The target is nicotinamide-nucleotide adenylyltransferase from Thermoplasmata, with this sequence: MNALFIGRFQPFHLGHMHVIKQNFNLFKLLYIGIGSSQYSNTFENPFSFAERETMIKAALNDEGINNYSIVAIPDIHNPPKWVDHIISIINDSIELITNNSETAELFKKKGFNVHKDGLYKKQRFSGQEIRERMRCNKPWNELVHPKVYEYLCSIDAEQRLKSI

The starting design is an 81-residue minibinder: QLLPFDTPEQRAEARRVYRKLSLEEFAAYIKAVEDDEDLANMRRLFDRFGIDFDKYDRQQIAYILWDILFFGDDDDFSDRR

The two are predicted to dock like this:
């Protein structure tokens, strides 16, 4: 059975990593759907699809996790059609991994099983918090995988966040 | 009048209140908004995501606002909203 894990990954952080580490051995293939894939260089979506893909690959390859496939999921801004949009992109049988109750309900209505990710300290791992720390020169290195930190530094991520 | 949503705390409260509505009920509510301050609040929120408020009709604006309120602050595992 294959799984689907959807996120914005702005940036990819240790909360995301924990979900993947908890689940990658339970499924044959883990689809990692990068949502809002058409947006970049905005206040809420600073990193491009390609940059987010690079973050995820850097972390997962370093951890020896290989059973994944990264997929772009552009926003269509149409909640009633969103699950069908996902189905047409993935074109595979999947179980959804999510802790978002609205997302879970939409997929359940279409007949998909939902695997609720049990988790991790939500107060510590949030893309919004990491982005705020970048803007304010507060430490954020411990909130992401070391390979993600290395990559984000290499593209001067803090300067980008301050300039947007 | 629309609940404010400039801050994460305000968006969390808006989610709590508006979750009681169906999408269709929410869309009807947004389509009825005429107050200039409420419209400006929606425009500010859209700008943060790089979404052109003026490109869309009111039905589409309602859909976009719904997505932002229920999915936009969350990186998919945090229930902080």

At the site, the binder's fourth helix rests against the target's His77, Asn78, Pro79 and Pro80. Its third helix meets target Phe43 and Glu44, and the loop after the fourth helix reaches target Arg8, His16 and the stretch around Glu102. All structures and binding effects described here, however reasonable they look, come from computation and have not been measured. Each step alters the current lead, which at first is the starting design.

Step 1. What happens with R19M/F49V/I51M?

Result: Predicted binding is reduced. In the first helix, Met19 cannot keep the salt bridge that Arg19 makes with target Glu102. Val49 only grazes target Glu44, where the larger Phe49 packs, and Met51 trades target Tyr39 for His77. The binder shifts, and any of these changes could be responsible.

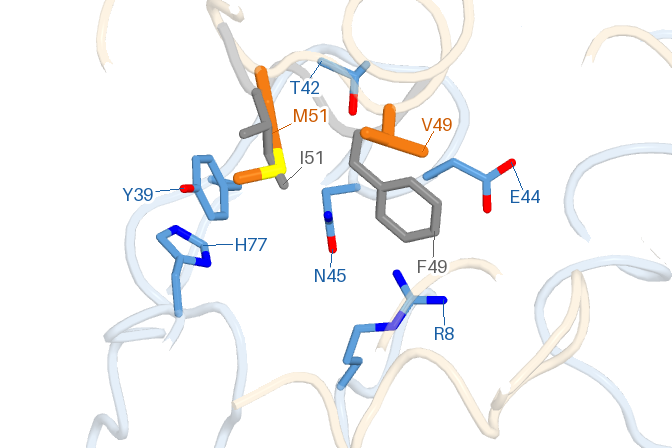
F49V/I51M near target Tyr39, Glu44 and His77, with old side chains in gray, new ones in orange and target residues in blue. These views use one predicted model apiece and draw its polar contacts as dashes; a bond that most other predictions lack is treated as absent in the text.

Step 2. How does Y63K/F70Y/D75A fare?

Result: It comes out far behind in the prediction, with no reliable placement on the target. In the lead, binder Tyr63 lies against target Asn78, Pro79 and Pro80, and binder Asp75 hydrogen-bonds to the backbone of target Gly127. Lysine is probably a poor substitute for a ring against prolines, and alanine's side chain cannot hydrogen-bond. Binder Phe70 has little contact to lose.

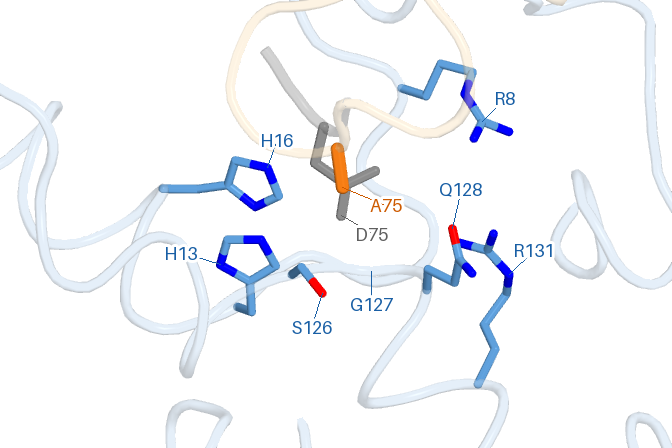
D75A near target Ser126, Gly127 and Gln128.

Step 3. What does F49N/D67Y/F77Y do?

Result: Predicted binding is essentially unchanged, and the lead stays. Binder Asn49 still packs against target Glu44, so that contact needs no aromatic ring. As the binder shifts, its Tyr67 exchanges target Pro79 for Trp82 and a hydrogen bond to target Asp75. Binder Tyr77 remains peripheral.

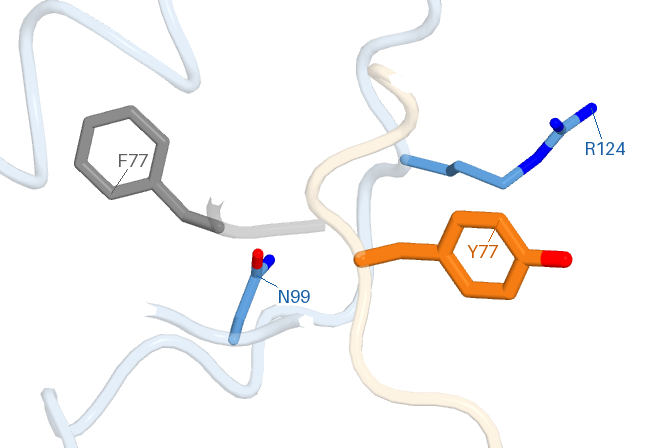
F77Y near target Asn99 and Arg124, with the old binder overlaid on the new pose.

Step 4. How does the design respond to L23M/F70A/D74V?

Result: The set is predicted to be tolerated, without displacing the lead. In the second helix, Met23 covers target Pro79 and Pro80 as leucine does, suggesting that either nonpolar chain serves. Binder Ala70 and Val74 make no lasting contact, but the residues they replace only brush the target.

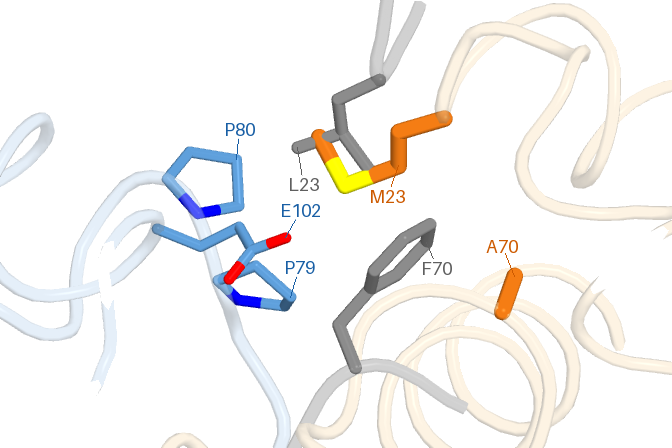
L23M/F70A near target Pro79, Pro80 and Glu102.

Step 5. What follows from A40G/F71M/D76P?

Result: Predicted binding is sharply reduced, and no dependable pose emerges. In the lead, binder Phe71 packs against target Asn100, Glu102 and Thr103, while binder Asp76 hydrogen-bonds to target His16. Proline removes that bonding group and restricts the loop. Binder position 40 has no stable target contact, but glycine there could loosen the third helix. The effects cannot be separated.

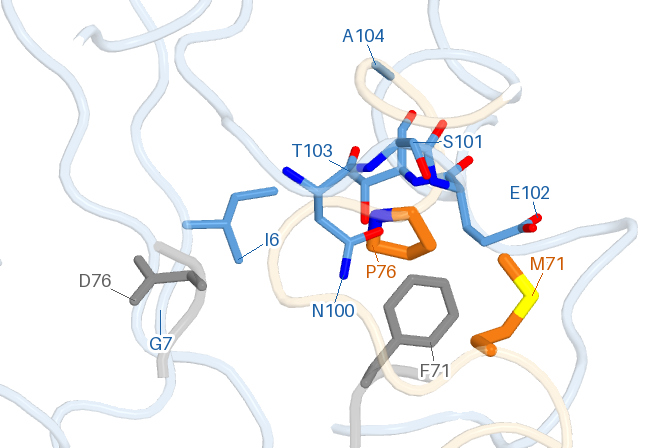
D76P/F71M near target Asn100, Glu102 and Thr103, with the variant overlaid on the earlier pose.

Step 6. Where does I64T/G72D/S78D leave the design?

Result: It comes out ahead in the prediction and becomes the current lead. In the fourth helix, Thr64 hydrogen-bonds to target His77, where isoleucine only packs. Binder Asp78 forms a salt bridge with target Arg8, while binder Asp72 loses glycine's backbone hydrogen bond to that arginine. The new polar pairings plausibly outweigh this loss and that of binder Leu23's contact with the target prolines.

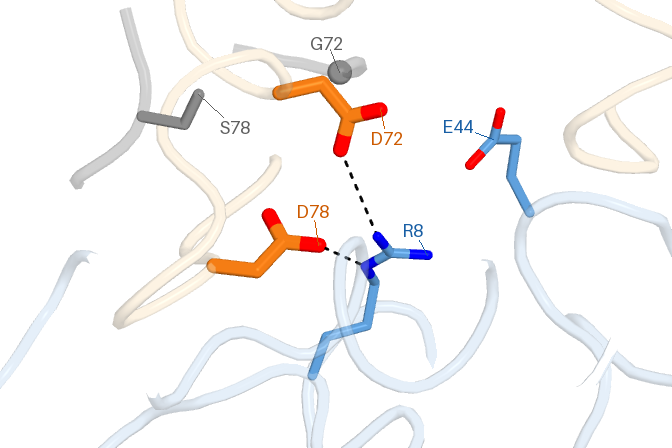
S78D/G72D near target Arg8 and Glu44, with the old binder overlaid on the new pose.

Step 7. What is the effect of R48Y/D74W?

Result: The pair is predicted to be severely damaging, leaving the binder's position uncertain. In the lead, binder Arg48 makes backbone hydrogen bonds with target Thr42, Phe43 and Glu44, and a salt bridge with Glu44. Tyrosine cannot supply that charge. Bulky Trp74 may also disturb the binder's loop, although the aspartate it replaces hardly meets the target.

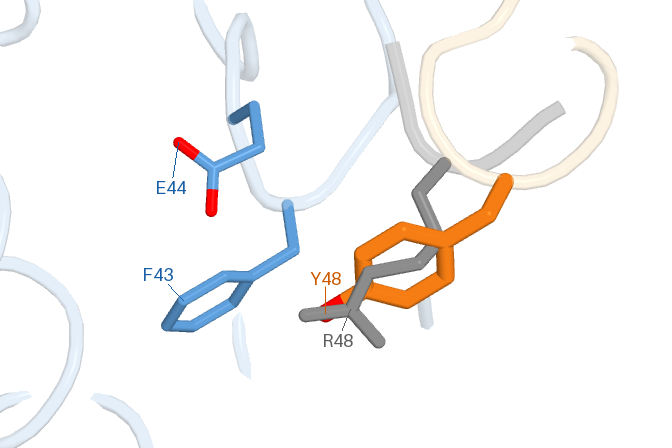
R48Y beside target Phe43 and Glu44.

Step 8. How does D47I/Q60L/D79L compare?

Result: It falls far behind in the prediction and yields no trustworthy complex. Binder Asp47 and Gln60 make only glancing contacts in the lead, whereas binder Asp79 packs against target Trp82 and hydrogen-bonds to Thr103. Leucine has a similar shape but no polar group, so losing that bond is one possible cause.

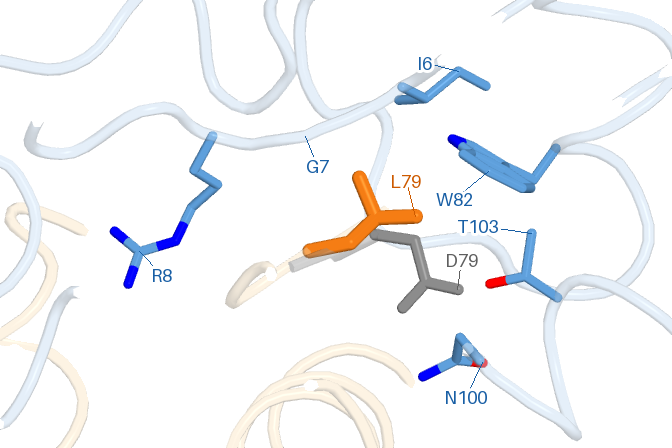
D79L near target Trp82, Asn100 and Thr103.

Step 9. What happens with R48F/Y63H?

Result: Predicted binding is greatly reduced, with no convincing pose. Phenylalanine at binder position 48 cannot form the salt bridge to target Glu44. At position 63, histidine offers target Pro79 and Pro80 a smaller, more polar ring than tyrosine. Either change could explain the decline.

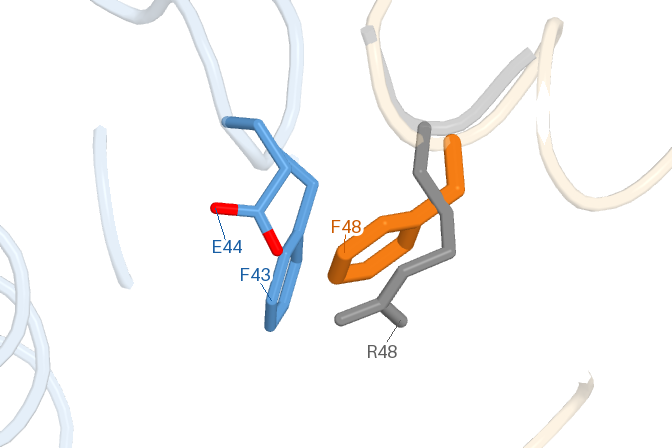
R48F beside target Phe43 and Glu44, with the variant overlaid on the earlier pose.

Step 10. What does D47S/Y63V/R80Y bring?

Result: The combination is predicted to be highly damaging, and the binder finds no clear placement. Binder Val63 probably lacks the reach to cover the target prolines. Tyr80 removes a positive binder charge near target Arg8, which might seem helpful, but replaces an arginine that packs against target Asp75. Binder position 47 only skims target Thr42 in the lead.

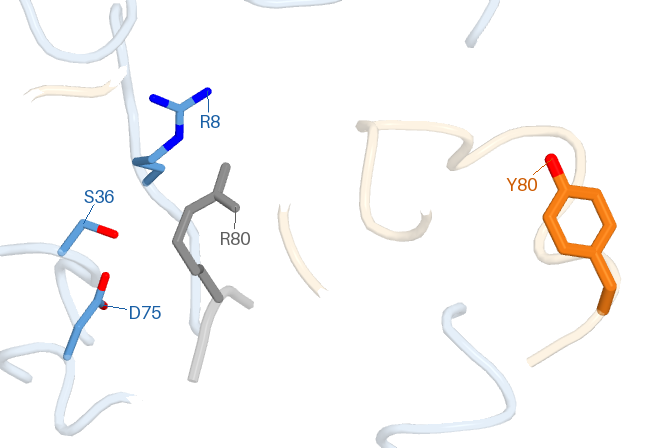
R80Y near target Arg8, Ser36 and Asp75, with the variant overlaid on the earlier pose.

Step 11. How does G50A/Y63F/D75E turn out?

Result: It comes out far behind, with no reliable predicted pose. The contacts do not explain this well: binder Gly50 only grazes target Tyr39 and Thr42, binder Asp75 has no lasting contact in this lead, and Phe63 retains a ring for the prolines. Tyrosine's hydroxyl or glycine's backbone freedom may matter.

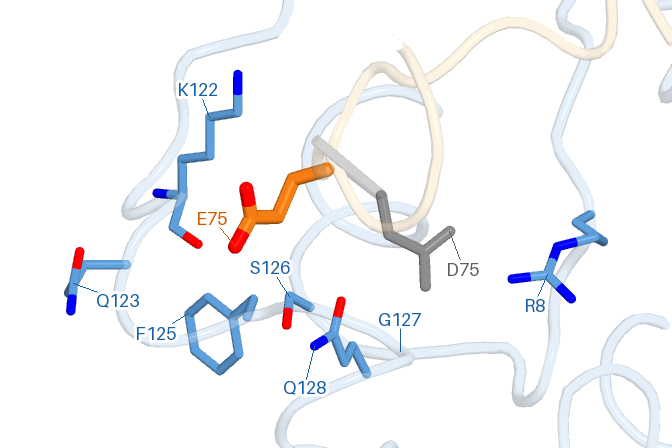
D75E near target Arg8, Ser126 and Gln128, with the variant overlaid on the earlier pose.

Step 12. What follows from F49Y/Y56L/F77D?

Result: Predicted binding is about unchanged, so the lead is kept. Binder Tyr49 preserves the packing against target Glu44, while Leu56 loses touch with target His77. Binder Asp77 leaves the patch around target Phe5, His16 and Val19 that phenylalanine occupies. The binder shifts and its Arg11 gains bonds to target Glu44 and Gln128, perhaps compensating.

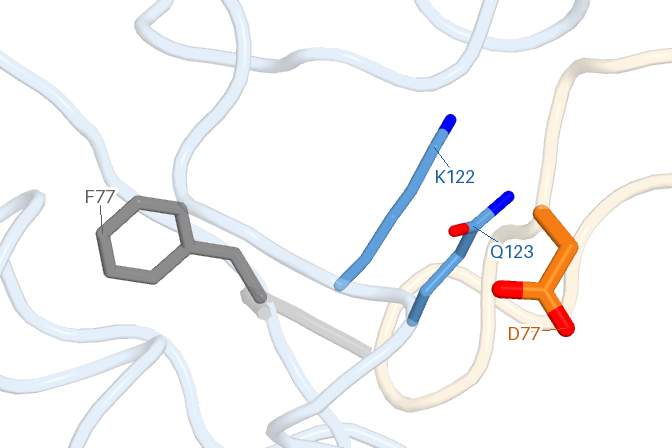
F77D near target Lys122 and Gln123, with the old binder overlaid on the new pose.

Step 13. How does the design respond to F71P/F77Y/D78A?

Result: This set is predicted to be damaging. Binder Pro71 loses phenylalanine's packing against target Glu102, and Ala78 gives up the salt bridge to target Arg8. Binder Tyr77 stays against target Phe5 and Val19 and hydrogen-bonds to the Gly15 backbone, making it a less likely cause. Elsewhere, binder Arg48 loses its bonds to target Glu44.

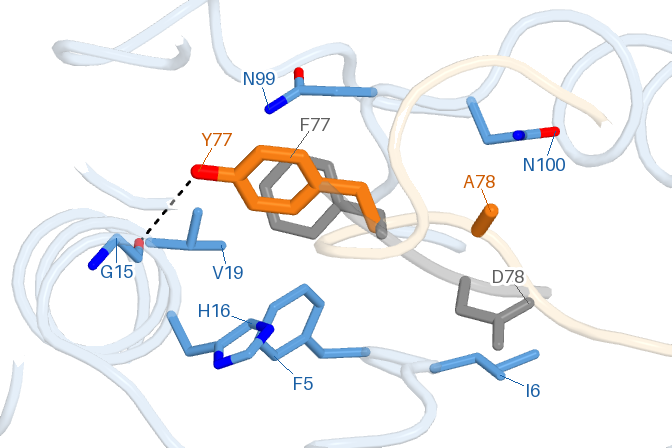
F77Y/D78A near target Phe5, Gly15, Val19 and Asn100.

Step 14. What is the effect of F71M/D72G?

Result: The pair is predicted to be tolerated, and the lead stands. Flexible binder Met71 reaches target Trp82 and Leu106 as well as Glu102, while position 72 stays marginal as glycine. The broader nonpolar contact brings no clear gain here, but suggests that methionine alone does not account for step 5.

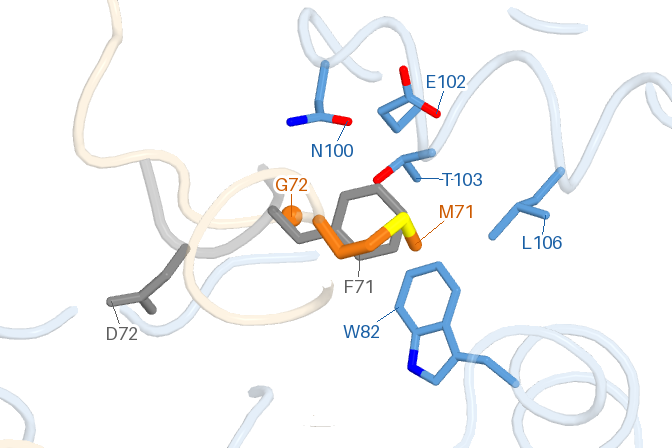
F71M/D72G near target Trp82, Asn100, Glu102 and Leu106, with the old binder overlaid on the new pose.

Step 15. Where does R48E/Q60M/D74E leave the design?

Result: It comes out behind in the prediction. Binder Glu48 keeps backbone hydrogen bonds to target Thr42 and Glu44, but replaces the salt bridge with neighboring negative charges. That repulsion may outweigh binder Met60's new packing against target His77. Binder Glu74 has no lasting contact in the shifted pose.

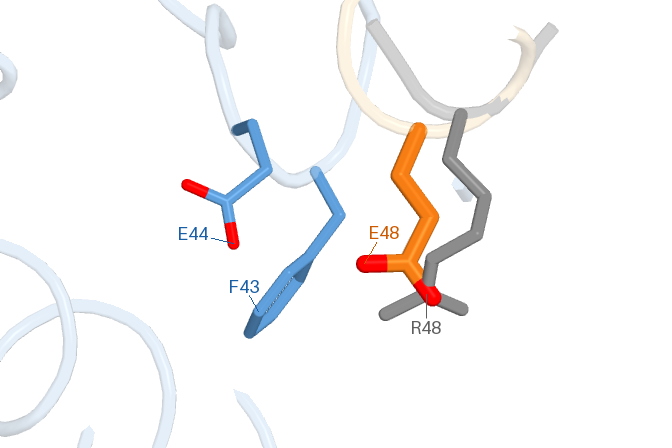
R48E beside target Phe43 and Glu44.

Step 16. What does E9A/F71M/F77Y do?

Result: Predicted binding is improved, making this the current lead. Binder Met71 packs against target Trp82, Glu102, Thr103 and Leu106, while Tyr77 leaves the patch around target Phe5. The binder shifts, bringing its Pro8 to target Gln128, Arg11 to Glu44 and Leu23 to Pro79. Binder Ala9 makes no stable contact but may favor the first helix. Since F71M brings no clear gain in step 14, the benefit may depend on the combination.

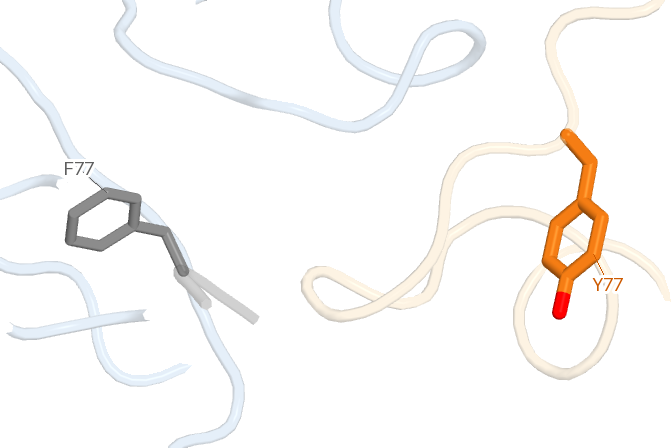
F77Y, with the old binder overlaid on the new pose and no target residue close enough to be drawn.

Step 17. How does D67E/D75E fare?

Result: The pair is predicted to be advantageous and becomes the current lead. Longer than aspartate by one carbon, binder Glu67 keeps the contact with target Pro79, adds packing against His77 and hydrogen-bonds to the Asn78 backbone. Binder Glu75 loses a backbone hydrogen bond to target Asn100 and only brushes Ser126 and Gln128. The extra reach at position 67 is the likelier benefit, though it is not tested alone.

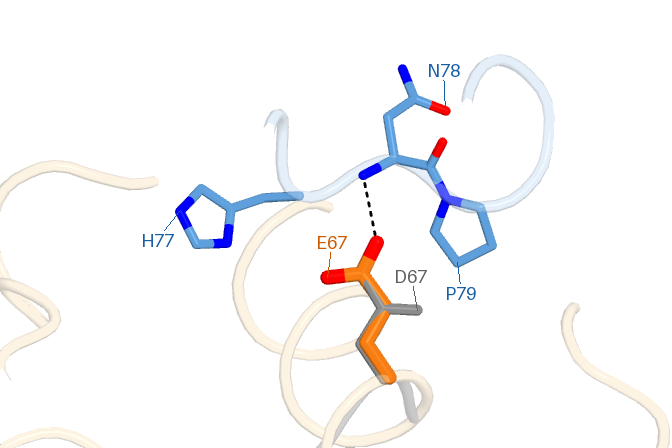
D67E beside target His77, Asn78 and Pro79.

Step 18. What happens with Y63W/M71T?

Result: Predicted binding is reduced. Binder Trp63 still covers target Asn78, Pro79 and Pro80, but short, polar Thr71 loses methionine's packing against Pro79, Trp82 and Leu106. The binder shifts, and its Pro8 and Arg11 lose their target contacts. Poorer packing at position 71 is a plausible cause, although the larger ring may contribute.

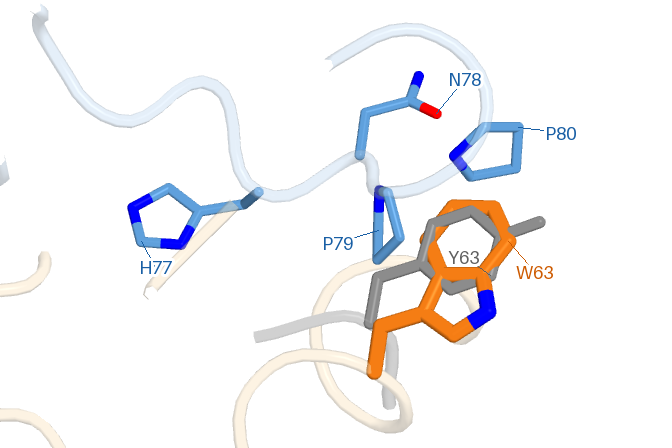
Y63W beside target His77, Asn78, Pro79 and Pro80.

The best design is the one from step 17, which carries E9A/I64T/D67E/F71M/G72D/D75E/F77Y/S78D. It comes out far ahead of the start in the prediction, and its interface is modelled with confidence.

Its sequence is: QLLPFDTPAQRAEARRVYRKLSLEEFAAYIKAVEDDEDLANMRRLFDRFGIDFDKYDRQQIAYTLWEILFMDDDEDYDDRR

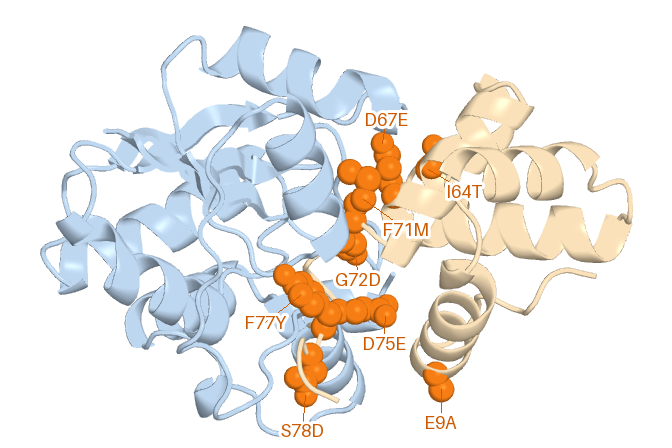
The final complex, with the target in pale blue, the binder in pale orange and side chains that differ from the start as orange spheres.

The predictions favor a binder that closely covers the target's His77 to Pro80 stretch. Binder Tyr63 and a nonpolar residue at 23 lie against the prolines, while Tyr56, Thr64 and Glu67 supply hydrogen bonds. Beside them, a long nonpolar chain such as Met71 suits target Trp82 and Leu106. Target Glu44 favors positive partners, provided by binder Arg48 and Arg11. Target Arg8 and Arg131 favor an acidic loop: in the final model, binder Asp72 pairs with Arg8, and Asp74 with both.

The predictions argue against aromatic or acidic residues at binder position 48, replacing Tyr63, and proline or threonine at 71. Every such variant falls behind, though always alongside other changes. Binder positions 49 and 77 appear more forgiving, each accepting quite different side chains in variants that match the lead in predicted binding.